# Recognizing an arginine-rich surface on a DUF4258 protein

Arginine is a demanding residue to bury: its guanidinium group is charged and donates several hydrogen bonds, yet its flat faces also pack against hydrocarbon. The site considered here, on a bacterial DUF4258 domain-containing protein, presents several arginines across strands, loops and a neighbouring helical surface. The binder is an antibody Fv, numbered sequentially along each chain.

Target: MKPSNRYEQIIERIFLSKYQEGMTELDFARQDIIDVAQELGIEAPKNVGDVIYSFRYRNILPDSIKSKAPEGYSWIIRSVGRSRYRFIIVPEQFVLNR

Starting design: VH: QVQLQQSGGGSVKPGGSLKLSCSASGFTYNDDYNSWVRQTPEKRLEWVASMNDIGELNYPDTVKGRFTISRDTVKNIVYLQMSSLRSEDTAMYYCVRGQETLEYWGQGTTVTVSS VL: DVLLTQTPLSLPVSLGEQASISCRSSQSLLTSDGDTYLEWYLQKPGQSPKLLIYKASNRASGVPDRFSGSGSGTDFTLKISRVEAEDLGIYYCFQDIENIGTFGGGTKLEIK

A model of the two together, with the target as the first chain:
């Protein structure tokens, strides 16, 4: 099993279920990861935060999310509280290696 | 069961440094929010550092640049490195851990900063 | 930073009476998910603080149902319907919206 594949399915479903054209940010929570895993019929990660950590530090976001960013911008994920997260648009130069 | 054991407190003169440690058992990697909260002699509680589940570090302005939270995920220890200590940093320091809530608190470690 | 103002600072009560503690926030703690992120803690003498209430109104595990929290914007209340000796100590409200945490100044619950 490839963890990045199921993590992609989870993060993609969360984004697309909440995204509306023109949005520059959208919020989600740890529970959304659990709920989406159940909806998709896949095993929820034991460390739910690994999904976020993966796309914050290790992997690029799926193309379906990246394609919603305006020219010169990219989506990133940041924390906005304990177990709370936000997709947010930033200029591409701020997405460089962390 | 979840347990947090603290060490590293003591007395120092102003301008000194201390490193506090918080050893944890029963927690899983990358799923924890870690923070430090201090209690002044006047019984005020003050949050002074956090590391969230995606590795972001946050500090209030009162300690930013002087305090550093860090973690050894192999040993399951959270640290608070304190430098340029001032008399107003005198407090009982608690390490705090959880996911959605701050539900696990260590026993507290006293730090005294005085001439 | 979000300022939390607790009142009263000291609350003397008789055992069996109701107690009510107020916390006011300088900013709304309601988030886009519909939840309000305010917590209440009790510190009994000689102990570490312990979580009582999270998300304004949810009791933490093991907390008796005589404790109730309410509020959903900037005004929050913790009520204890029948105060018992084990409820004595200092109560604090807390928030960390946007990862910057602040506590209220505390309310000492004590016997008249």
């Amino acid at each position: 099993m490839k963890p990045s594949n199921r993590y992609e399915q989870i993060i993609e479903r969360i984004f697309l279920s909440k995204y509306q054209e023109g949005m520059t940010e959208l919020d989600f929570a740890r529970q959304d990861i659990i709920d989406v895993a159940q909806e998709l019929g896949i095993e929820a990660p034991k460390n739910v935060g690994d999904v976020i950590y993966s796309f914050r530090y290790r992997n690029i976001l799926p193309d379906s999310i990246k394609s919603k960013a305006p020219e010169g911008y990219s989506w990133i994920i940041r924390s906005v509280g304990r177990s709370r997260y936000r997709f947010i648009i930033v200029p591409e130069q701020f997405v460089l290696n962390r | 069961q979840v347990q947090l054991q603290q060490s590293g407190g003591g007395s120092v003169k102003p301008g000194g440094s201390l490193k506090l440690s918080c050893s944890a058992s029963g927690f899983t990697y990358n799923d924890d929010y870690n923070s430090w909260v201090r209690q002044t002699p006047e019984k005020r509680l003050e949050w002074v550092a956090s590391m969230n589940d995606i590795g972001e570090l946050n500090y209030p302005d009162t300690v930013k640049g002087r305090f550093t939270i860090s973690r050894d995920t192999v040993k399951n220890i959270v640290y608070l490195q304190m430098s340029s200590l001032r008399s107003e940093d005198t407090a009982m320091y608690y390490c705090v851990r959880g996911q959605e809530t701050l539900e696990y608190w260590g026993q507290g470690t006293t730090v005294t900063v005085s001439s | 930073d979000v300022l939390l103002t607790q009142t009263p600072l000291s609350l003397p009560v008789s055992l069996g009476e109701q107690a009510s503690i107020s916390c006011r926030s300088s900013q709304s703690l309601l988030t886009s998910d519909g939840d309000t992120y305010l917590e209440w803690y009790l510190q009994k003498p000689g102990q570490s603080p312990k979580l009582l209430i999270y998300k304004a109104s949810n009791r933490a595990s093991g907390v008796p149902d005589r404790f109730s929290g309410s509020g959903s914007g900037t005004d929050f209340t913790l009520k204890i319907s029948r105060v018992e000796a084990e409820d004595l100590g200092i109560y604090y409200c807390f928030q960390d919206i946007e990862n910057i945490g602040t506590f209220g100044g505390g309310t000492k619950l004590e016997i008249k």

All structures and binding effects described here are computed, not measured. Each variant is built on and compared with the template, the best design up to that point.

## 1. CDR-H3

If heavy-chain L102F is made, the Fv is predicted to bind better. Both leucine and phenylalanine pack against the target's loop residue Arg82, but a flat ring plausibly suits the arginine better. Heavy-chain Ile54 also gains packing on target Tyr53, while heavy-chain Glu100 loses a backbone hydrogen bond to Arg82. This variant becomes the template.

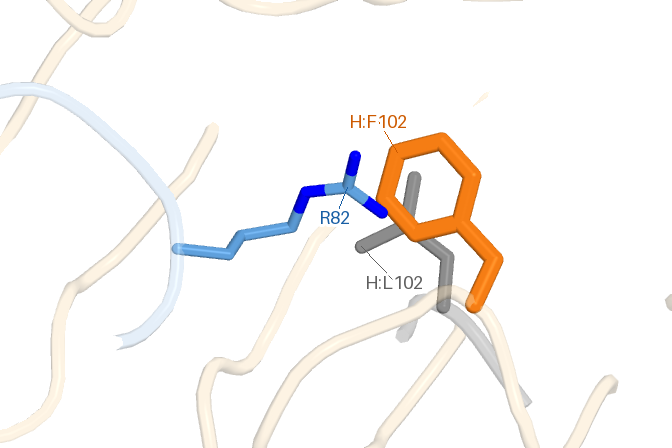
Heavy-chain L102F beside target Arg82, with the old side chain gray, the new one orange and the target blue. Dashes in these pictures mark polar contacts in a single prediction; some don't hold up in repeat predictions, and the text doesn't count them.

## 2. CDR-L1 and CDR-L3

Modelling suggests that light-chain S32T and D96E together gain affinity. Threonine keeps serine's hydrogen bond to target Asp27 and adds others involving backbone atoms. The longer glutamate retains the salt bridge to target Arg82, packs on Gly81, and exchanges a salt bridge to Arg84 for a backbone hydrogen bond. Either mutation could be responsible, and both are carried forward.

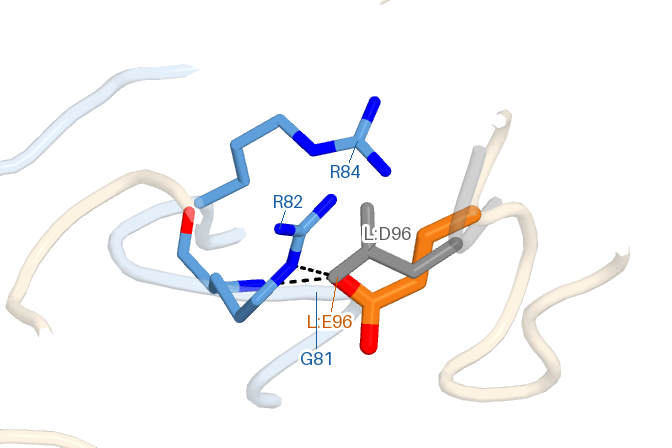
Light-chain D96E with target Gly81, Arg82 and Arg84.

## 3. CDR-H3, CDR-L1 and CDR-L3

Heavy-chain F102Y with light-chain T32I, D33T and F94Y greatly reduces predicted affinity. Isoleucine packs along target residues 25 to 27 but lacks threonine's hydrogen bonds to Asp27, and light-chain Tyr94 only grazes target Arg82. These losses may outweigh the removal of light-chain Asp33 from beside the like-charged target Asp32. The template is unchanged.

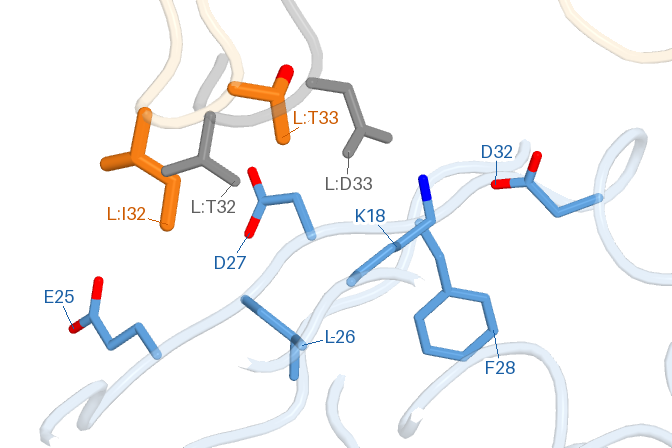
Light-chain T32I and D33T near target Glu25, Leu26, Asp27 and Asp32.

## 4. CDR-H2 and CDR-L3

The variant with heavy-chain D53S and light-chain F94Y is likely, by computation, to bind worse than the template. Serine preserves the hydrogen bond to target Tyr85, and tyrosine still packs on Arg82. Some packing on target Gly81 disappears, but the contacts offer no clear explanation. Neither mutation is kept.

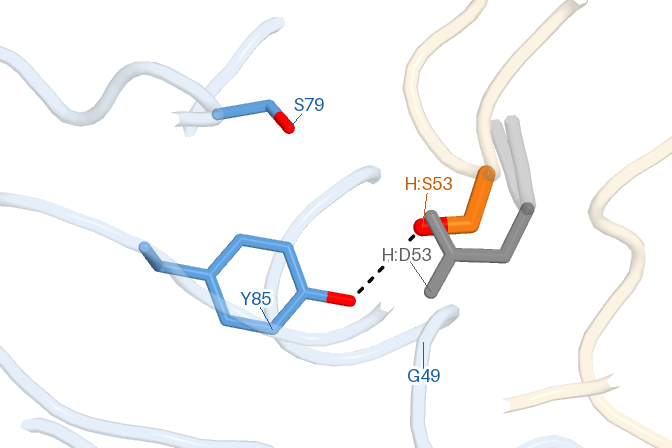
Heavy-chain D53S with target Gly49, Ser79 and Tyr85.

## 5. CDR-H1

If heavy-chain D32P is applied, predicted binding stays about flat. Neither residue makes a persistent contact with the target, and the loop appears to accommodate proline, although neighbouring heavy-chain Tyr33 loses its hold on target Gly81. The template stands.

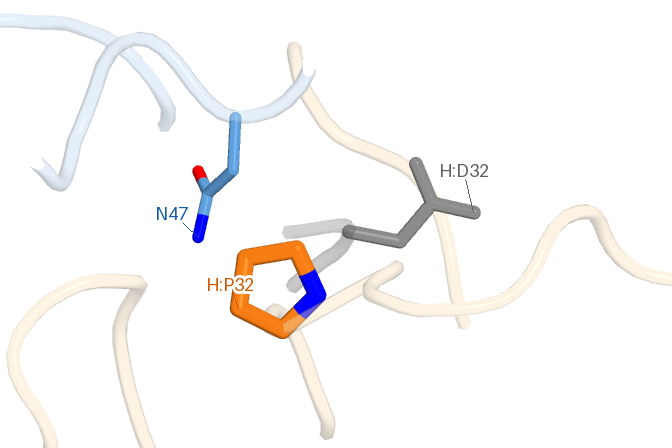
Heavy-chain D32P near target Asn47.

## 6. All heavy-chain CDRs and CDR-L3

If heavy-chain Y33Q, D53T and F102Y are made with light-chain E98D, the Fv is expected to bind worse. Threonine 53 and tyrosine 102 preserve their predecessors' contacts, whereas glutamine 33 gives up hydrogen bonds to the backbone of target Gly81 and Ser83. Light-chain Glu98 bridges target Arg78 and Arg86, but the shorter aspartate reaches only Arg86, a possible source of the decline. The variant is set aside.

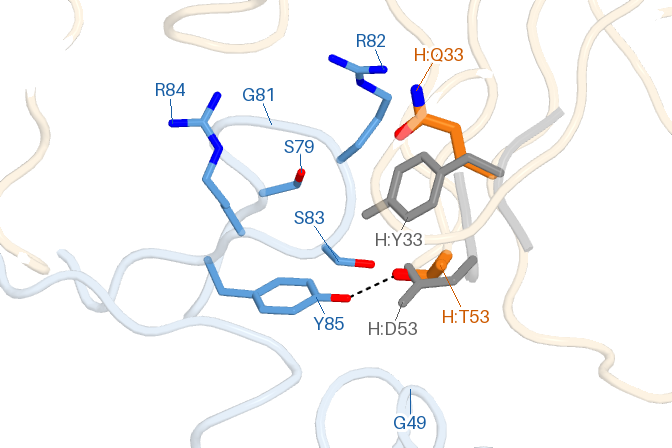
Heavy-chain Y33Q and D53T with target Gly81, Arg82, Ser83 and Tyr85.

## 7. CDR-H2 and CDR-L1

Modelling suggests that the Fv loses affinity upon heavy-chain I54N and light-chain Y37Q. Isoleucine packs on a helical patch formed by target Gly49, Ile52 and Tyr53, which polar asparagine merely brushes. Since glutamine preserves tyrosine's packing on target Arg84, the lost hydrophobic contact is the likelier cause. The template remains.

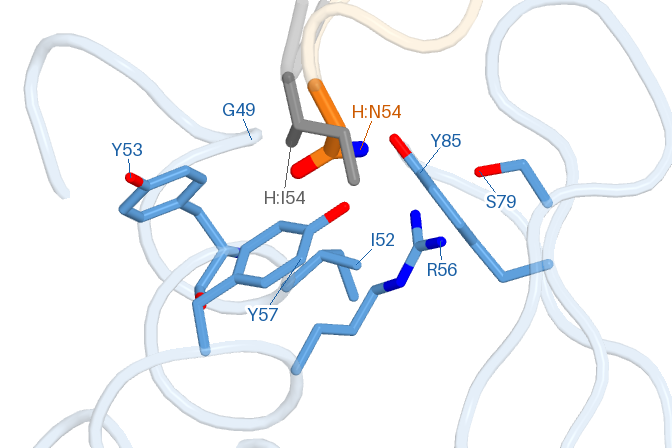
Heavy-chain I54N facing target Gly49, Ile52 and Tyr53.

## 8. CDR-H1, CDR-L1 and CDR-L3

Heavy-chain Y33L with light-chain E39R, E98Y and N99Y sharply reduces predicted affinity. The light chain loses its salt bridges from Glu39 to target Arg82 and from Glu98 to Arg78 and Arg86, along with backbone pairing to Val80. Leucine retains only tyrosine's packing on Arg82, and the whole Fv shifts position. Removing acids and adding a base probably ill suits so positive a surface. Nothing is carried forward.

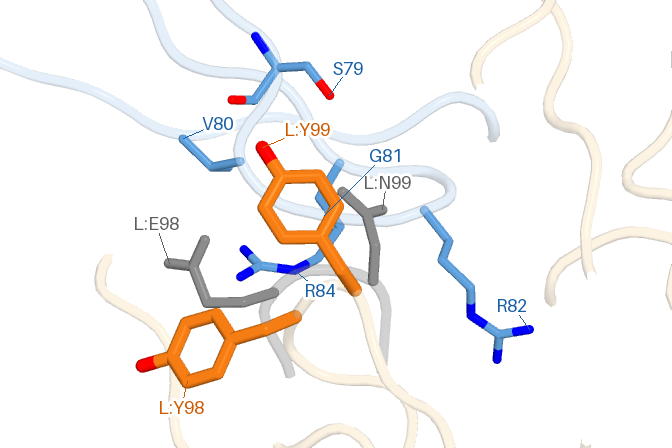
Light-chain N99Y and E98Y near target Ser79, Val80 and Gly81, with the old binder superimposed on the new pose.

## 9. CDR-H3 and both contacting light-chain loops

With heavy-chain T101V and light-chain D33L, E96D and N99F, computed binding is far weaker than the template's. Contacts at the first two positions hardly change. Aspartate 96 keeps the salt bridge to target Arg82 but loses glutamate's backbone-directed hydrogen bonds. Phenylalanine packs where light-chain Asn99 bonded to the backbone of target Ser79, Val80 and Gly81, suggesting that bulk cannot replace polar pairing along this strand. The template is retained.

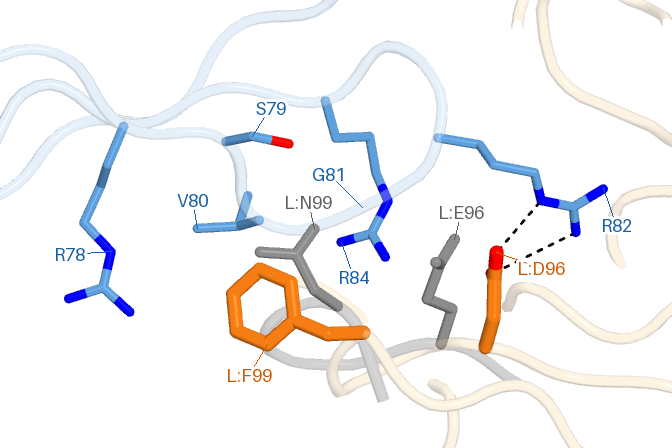
Light-chain E96D and N99F along target residues Arg78 to Arg82 and Arg84.

## 10. CDR-L1 and CDR-L3

If light-chain Y37K and E98Y are applied, predicted binding falls steeply. Neither new residue contacts the target persistently, so packing on target Arg84, the bridges to Arg78 and Arg86, and pairing with Val80 all vanish. Lysine may also be repelled by the arginines. Both mutations are discarded.

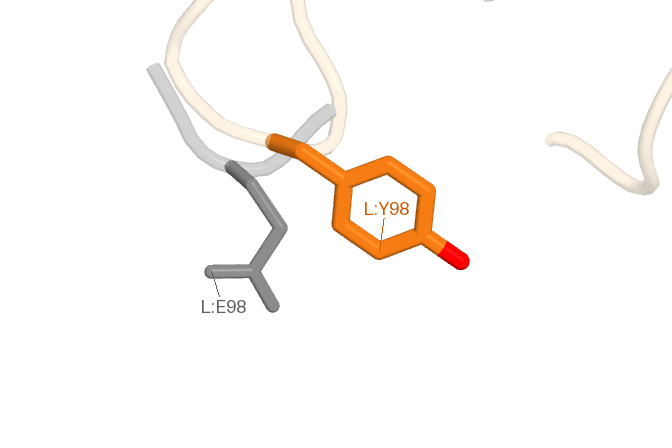
Light-chain E98Y, with the old binder superimposed on the new pose and no target residue close enough to draw.

## 11. CDR-H1 and CDR-H2

If heavy-chain Y33P and I54G are made, the Fv is predicted to bind far worse. Proline keeps only tyrosine's packing on target Arg82, and glycine has no side chain to cover Gly49, Ile52 and Tyr53. This agrees with variant 7 in suggesting a need for hydrophobic bulk at heavy-chain position 54, though proline may contribute. The template stands.

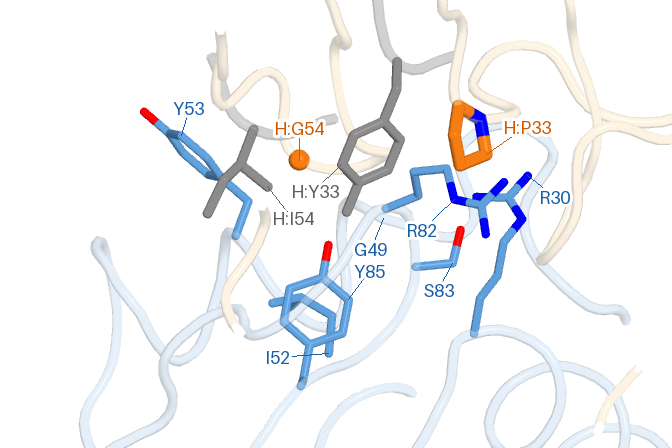
Heavy-chain Y33P and I54G with target Gly49, Ile52, Tyr53 and Arg82.

## 12. Two loops from each chain

Modelling suggests a large loss of affinity upon heavy-chain D31S and E56D with light-chain T32S and E96D. Every side chain becomes smaller. In the heavy chain, Ser31 forfeits the salt bridge to target Arg30, and Asp56 keeps that to Arg56 but misses Tyr57. In the light chain, Ser32 loses the hydrogen bonds to target Asp27, and Asp96 stays ion-paired but no longer packs on Gly81 and Arg82. The cost may be cumulative, and the variant is dropped.

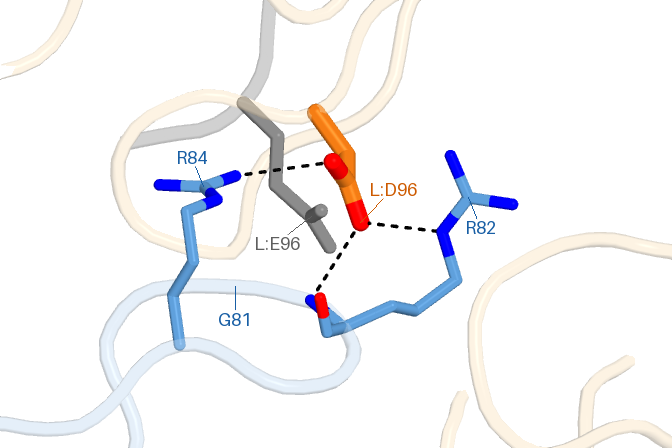
Light-chain E96D beside target Gly81, Arg82 and Arg84.

## 13. CDR-H1, CDR-H3 and CDR-L1

Heavy-chain D32P, Y33D and F102Y with light-chain D35K enhances predicted affinity. Heavy-chain Asp33 and Tyr102 both pack on target Arg82, while Pro32 and light-chain Lys35 make no lasting contact. The contacts do not explain the gain, since tyrosine 33's hydrogen bonds are lost. An acid near Arg82 may help electrostatically, although no salt bridge appears. Evidently that tyrosine is dispensable in this setting. All four mutations enter the template.

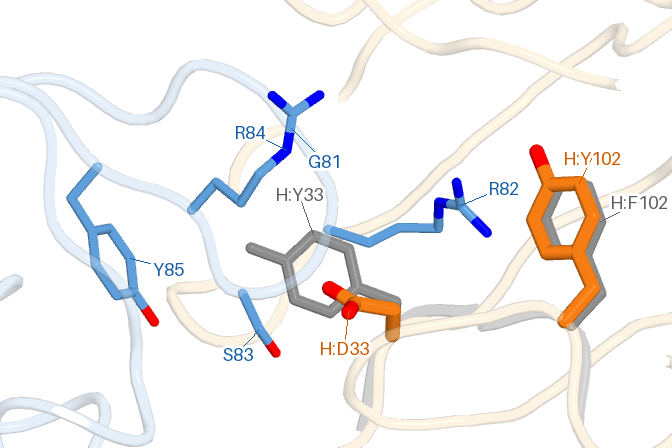
Heavy-chain Y33D and F102Y around target Gly81, Arg82 and Ser83.

## 14. CDR-L1

Light-chain E39L is expected to bind far less well than the template. The salt bridge to target Arg82 disappears, as does packing on that arginine by heavy-chain Tyr102 and light-chain Phe94. Heavy-chain Glu103 forms a substitute bridge, apparently without compensating. This single mutation suggests that light-chain Glu39 holds Arg82 among the aromatic rings, and the glutamate is kept.

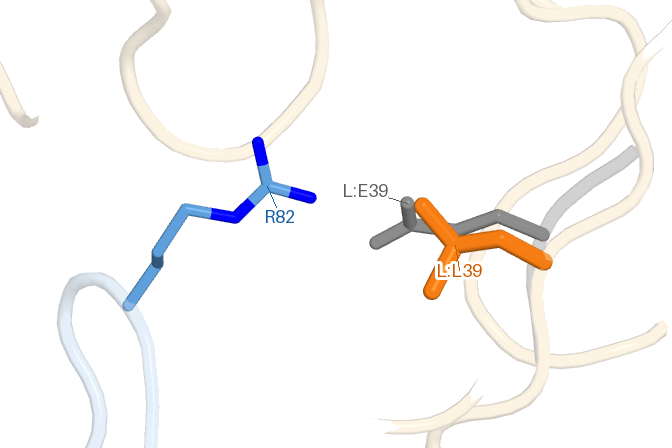
Light-chain E39L beside target Arg82.

## 15. CDR-L1

If light-chain E39D is applied, predicted binding goes down. Aspartate conserves the charge but is a methylene shorter and scarcely reaches target Arg82, which also loses its packing with light-chain Phe94. The decline is milder than with leucine, suggesting that both charge and reach matter. The template is unchanged.

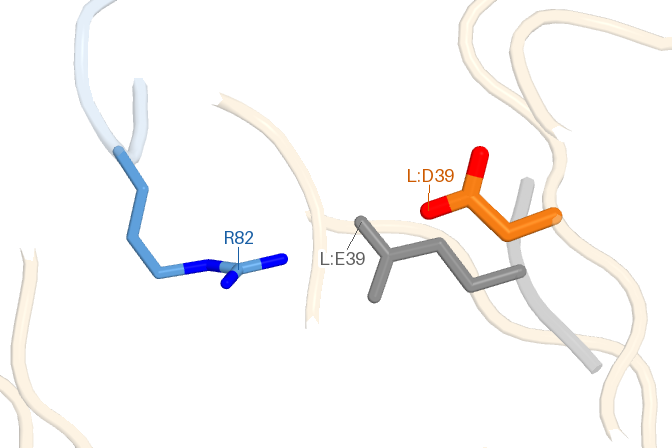
Light-chain E39D beside target Arg82.

## 16. CDR-L1 and CDR-L3

If light-chain T31A and E96S are made, the Fv is predicted to bind much worse. Alanine gives up threonine's packing on target Asp27. Serine hydrogen-bonds to target Arg82 but supplies neither glutamate's salt bridge nor its packing. The lost charge is a plausible cause, though it is not isolated. Neither mutation is kept.

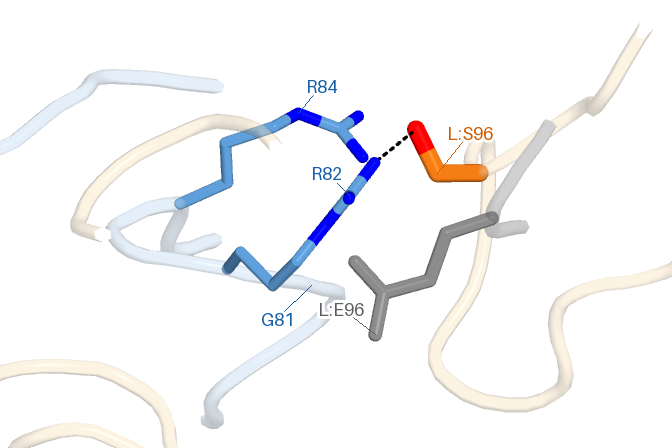
Light-chain E96S with target Gly81, Arg82 and Arg84.

## 17. CDR-H3 and CDR-L1

Modelling suggests that the Fv retains about the same affinity upon heavy-chain Y102F and light-chain Y37F. The rings still pack on target Arg82 and Arg84, respectively, so neither hydroxyl appears essential. Light-chain Asp33 gains a salt bridge to target Lys18 but also approaches the target's Asp27 and Asp32. The template stands.

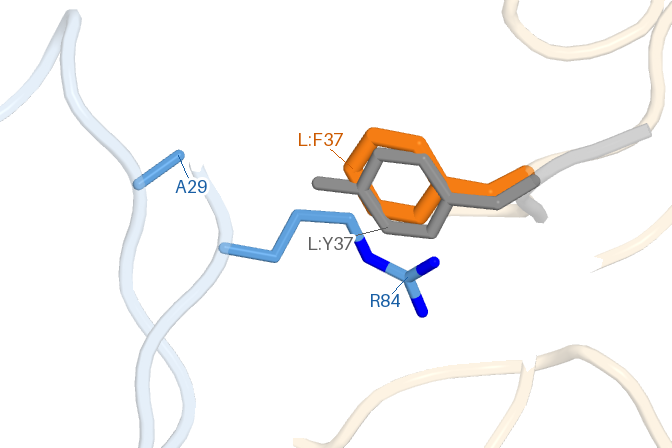
Light-chain Y37F with target Ala29 and Arg84.

## 18. CDR-H1

Heavy-chain D31Q is roughly neutral with respect to predicted affinity. Aspartate's salt bridge to target Arg30 and hydrogen bond to the Gly49 backbone give way to packing on Asn47 and a hydrogen bond to Asp50. The new contacts seem to compensate, so this charge is replaceable. The template is retained.

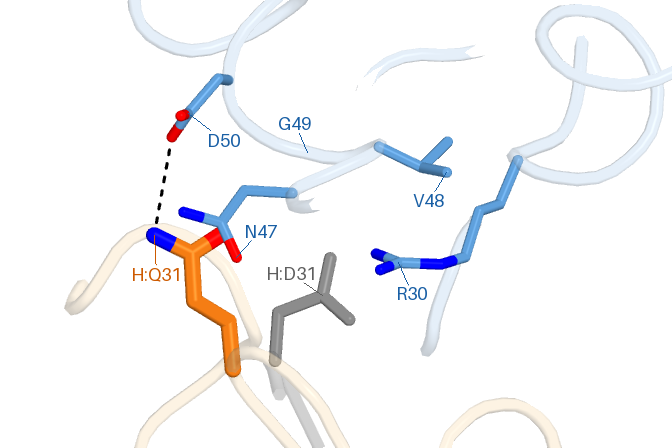
Heavy-chain D31Q among target Arg30, Asn47, Gly49 and Asp50.

## The resulting design and the site's requirements

The best design is variant 13, which carries heavy-chain D32P, Y33D and L102Y and light-chain S32T, D35K and D96E. It is predicted to bind far better than the starting Fv, with a confidently modelled interface.

Final design: VH: QVQLQQSGGGSVKPGGSLKLSCSASGFTYNDPDNSWVRQTPEKRLEWVASMNDIGELNYPDTVKGRFTISRDTVKNIVYLQMSSLRSEDTAMYYCVRGQETYEYWGQGTTVTVSS VL: DVLLTQTPLSLPVSLGEQASISCRSSQSLLTTDGKTYLEWYLQKPGQSPKLLIYKASNRASGVPDRFSGSGSGTDFTLKISRVEAEDLGIYYCFQEIENIGTFGGGTKLEIK

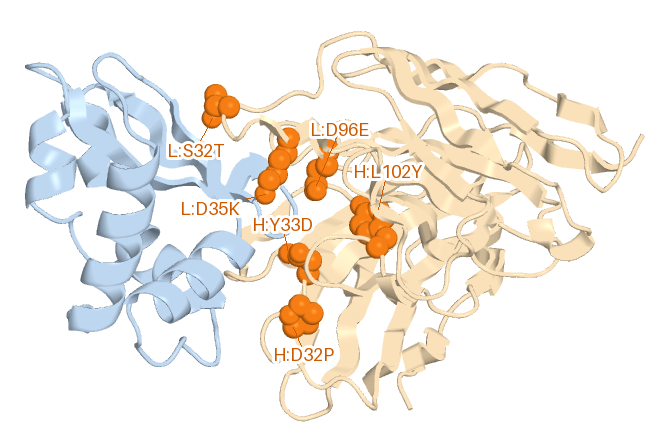
The final complex, with the target pale blue, the binder pale orange and side chains differing from the start as orange spheres.

The predictions favor an interface centred on target Arg82, with glutamates at light-chain positions 39 and 96 and aromatic rings at heavy-chain 102 and light-chain 94. Single mutations support Glu39 and the ring at 102; the other preferences rest on combined changes. In the light chain, these favor Glu98 spanning target Arg78 and Arg86, Asn99 bonding to the strand backbone, Thr32 engaging Asp27, and either aromatic residue tested at position 37 against Arg84. In the heavy chain, they favor hydrophobic Ile54 on the helical patch, while positions 31 and 32 allow some latitude.

The models argue against shortening or neutralizing the light-chain glutamates, placing basic residues at light-chain 37 or 39, and trading hydrogen bonds along the target's strands for hydrophobic bulk.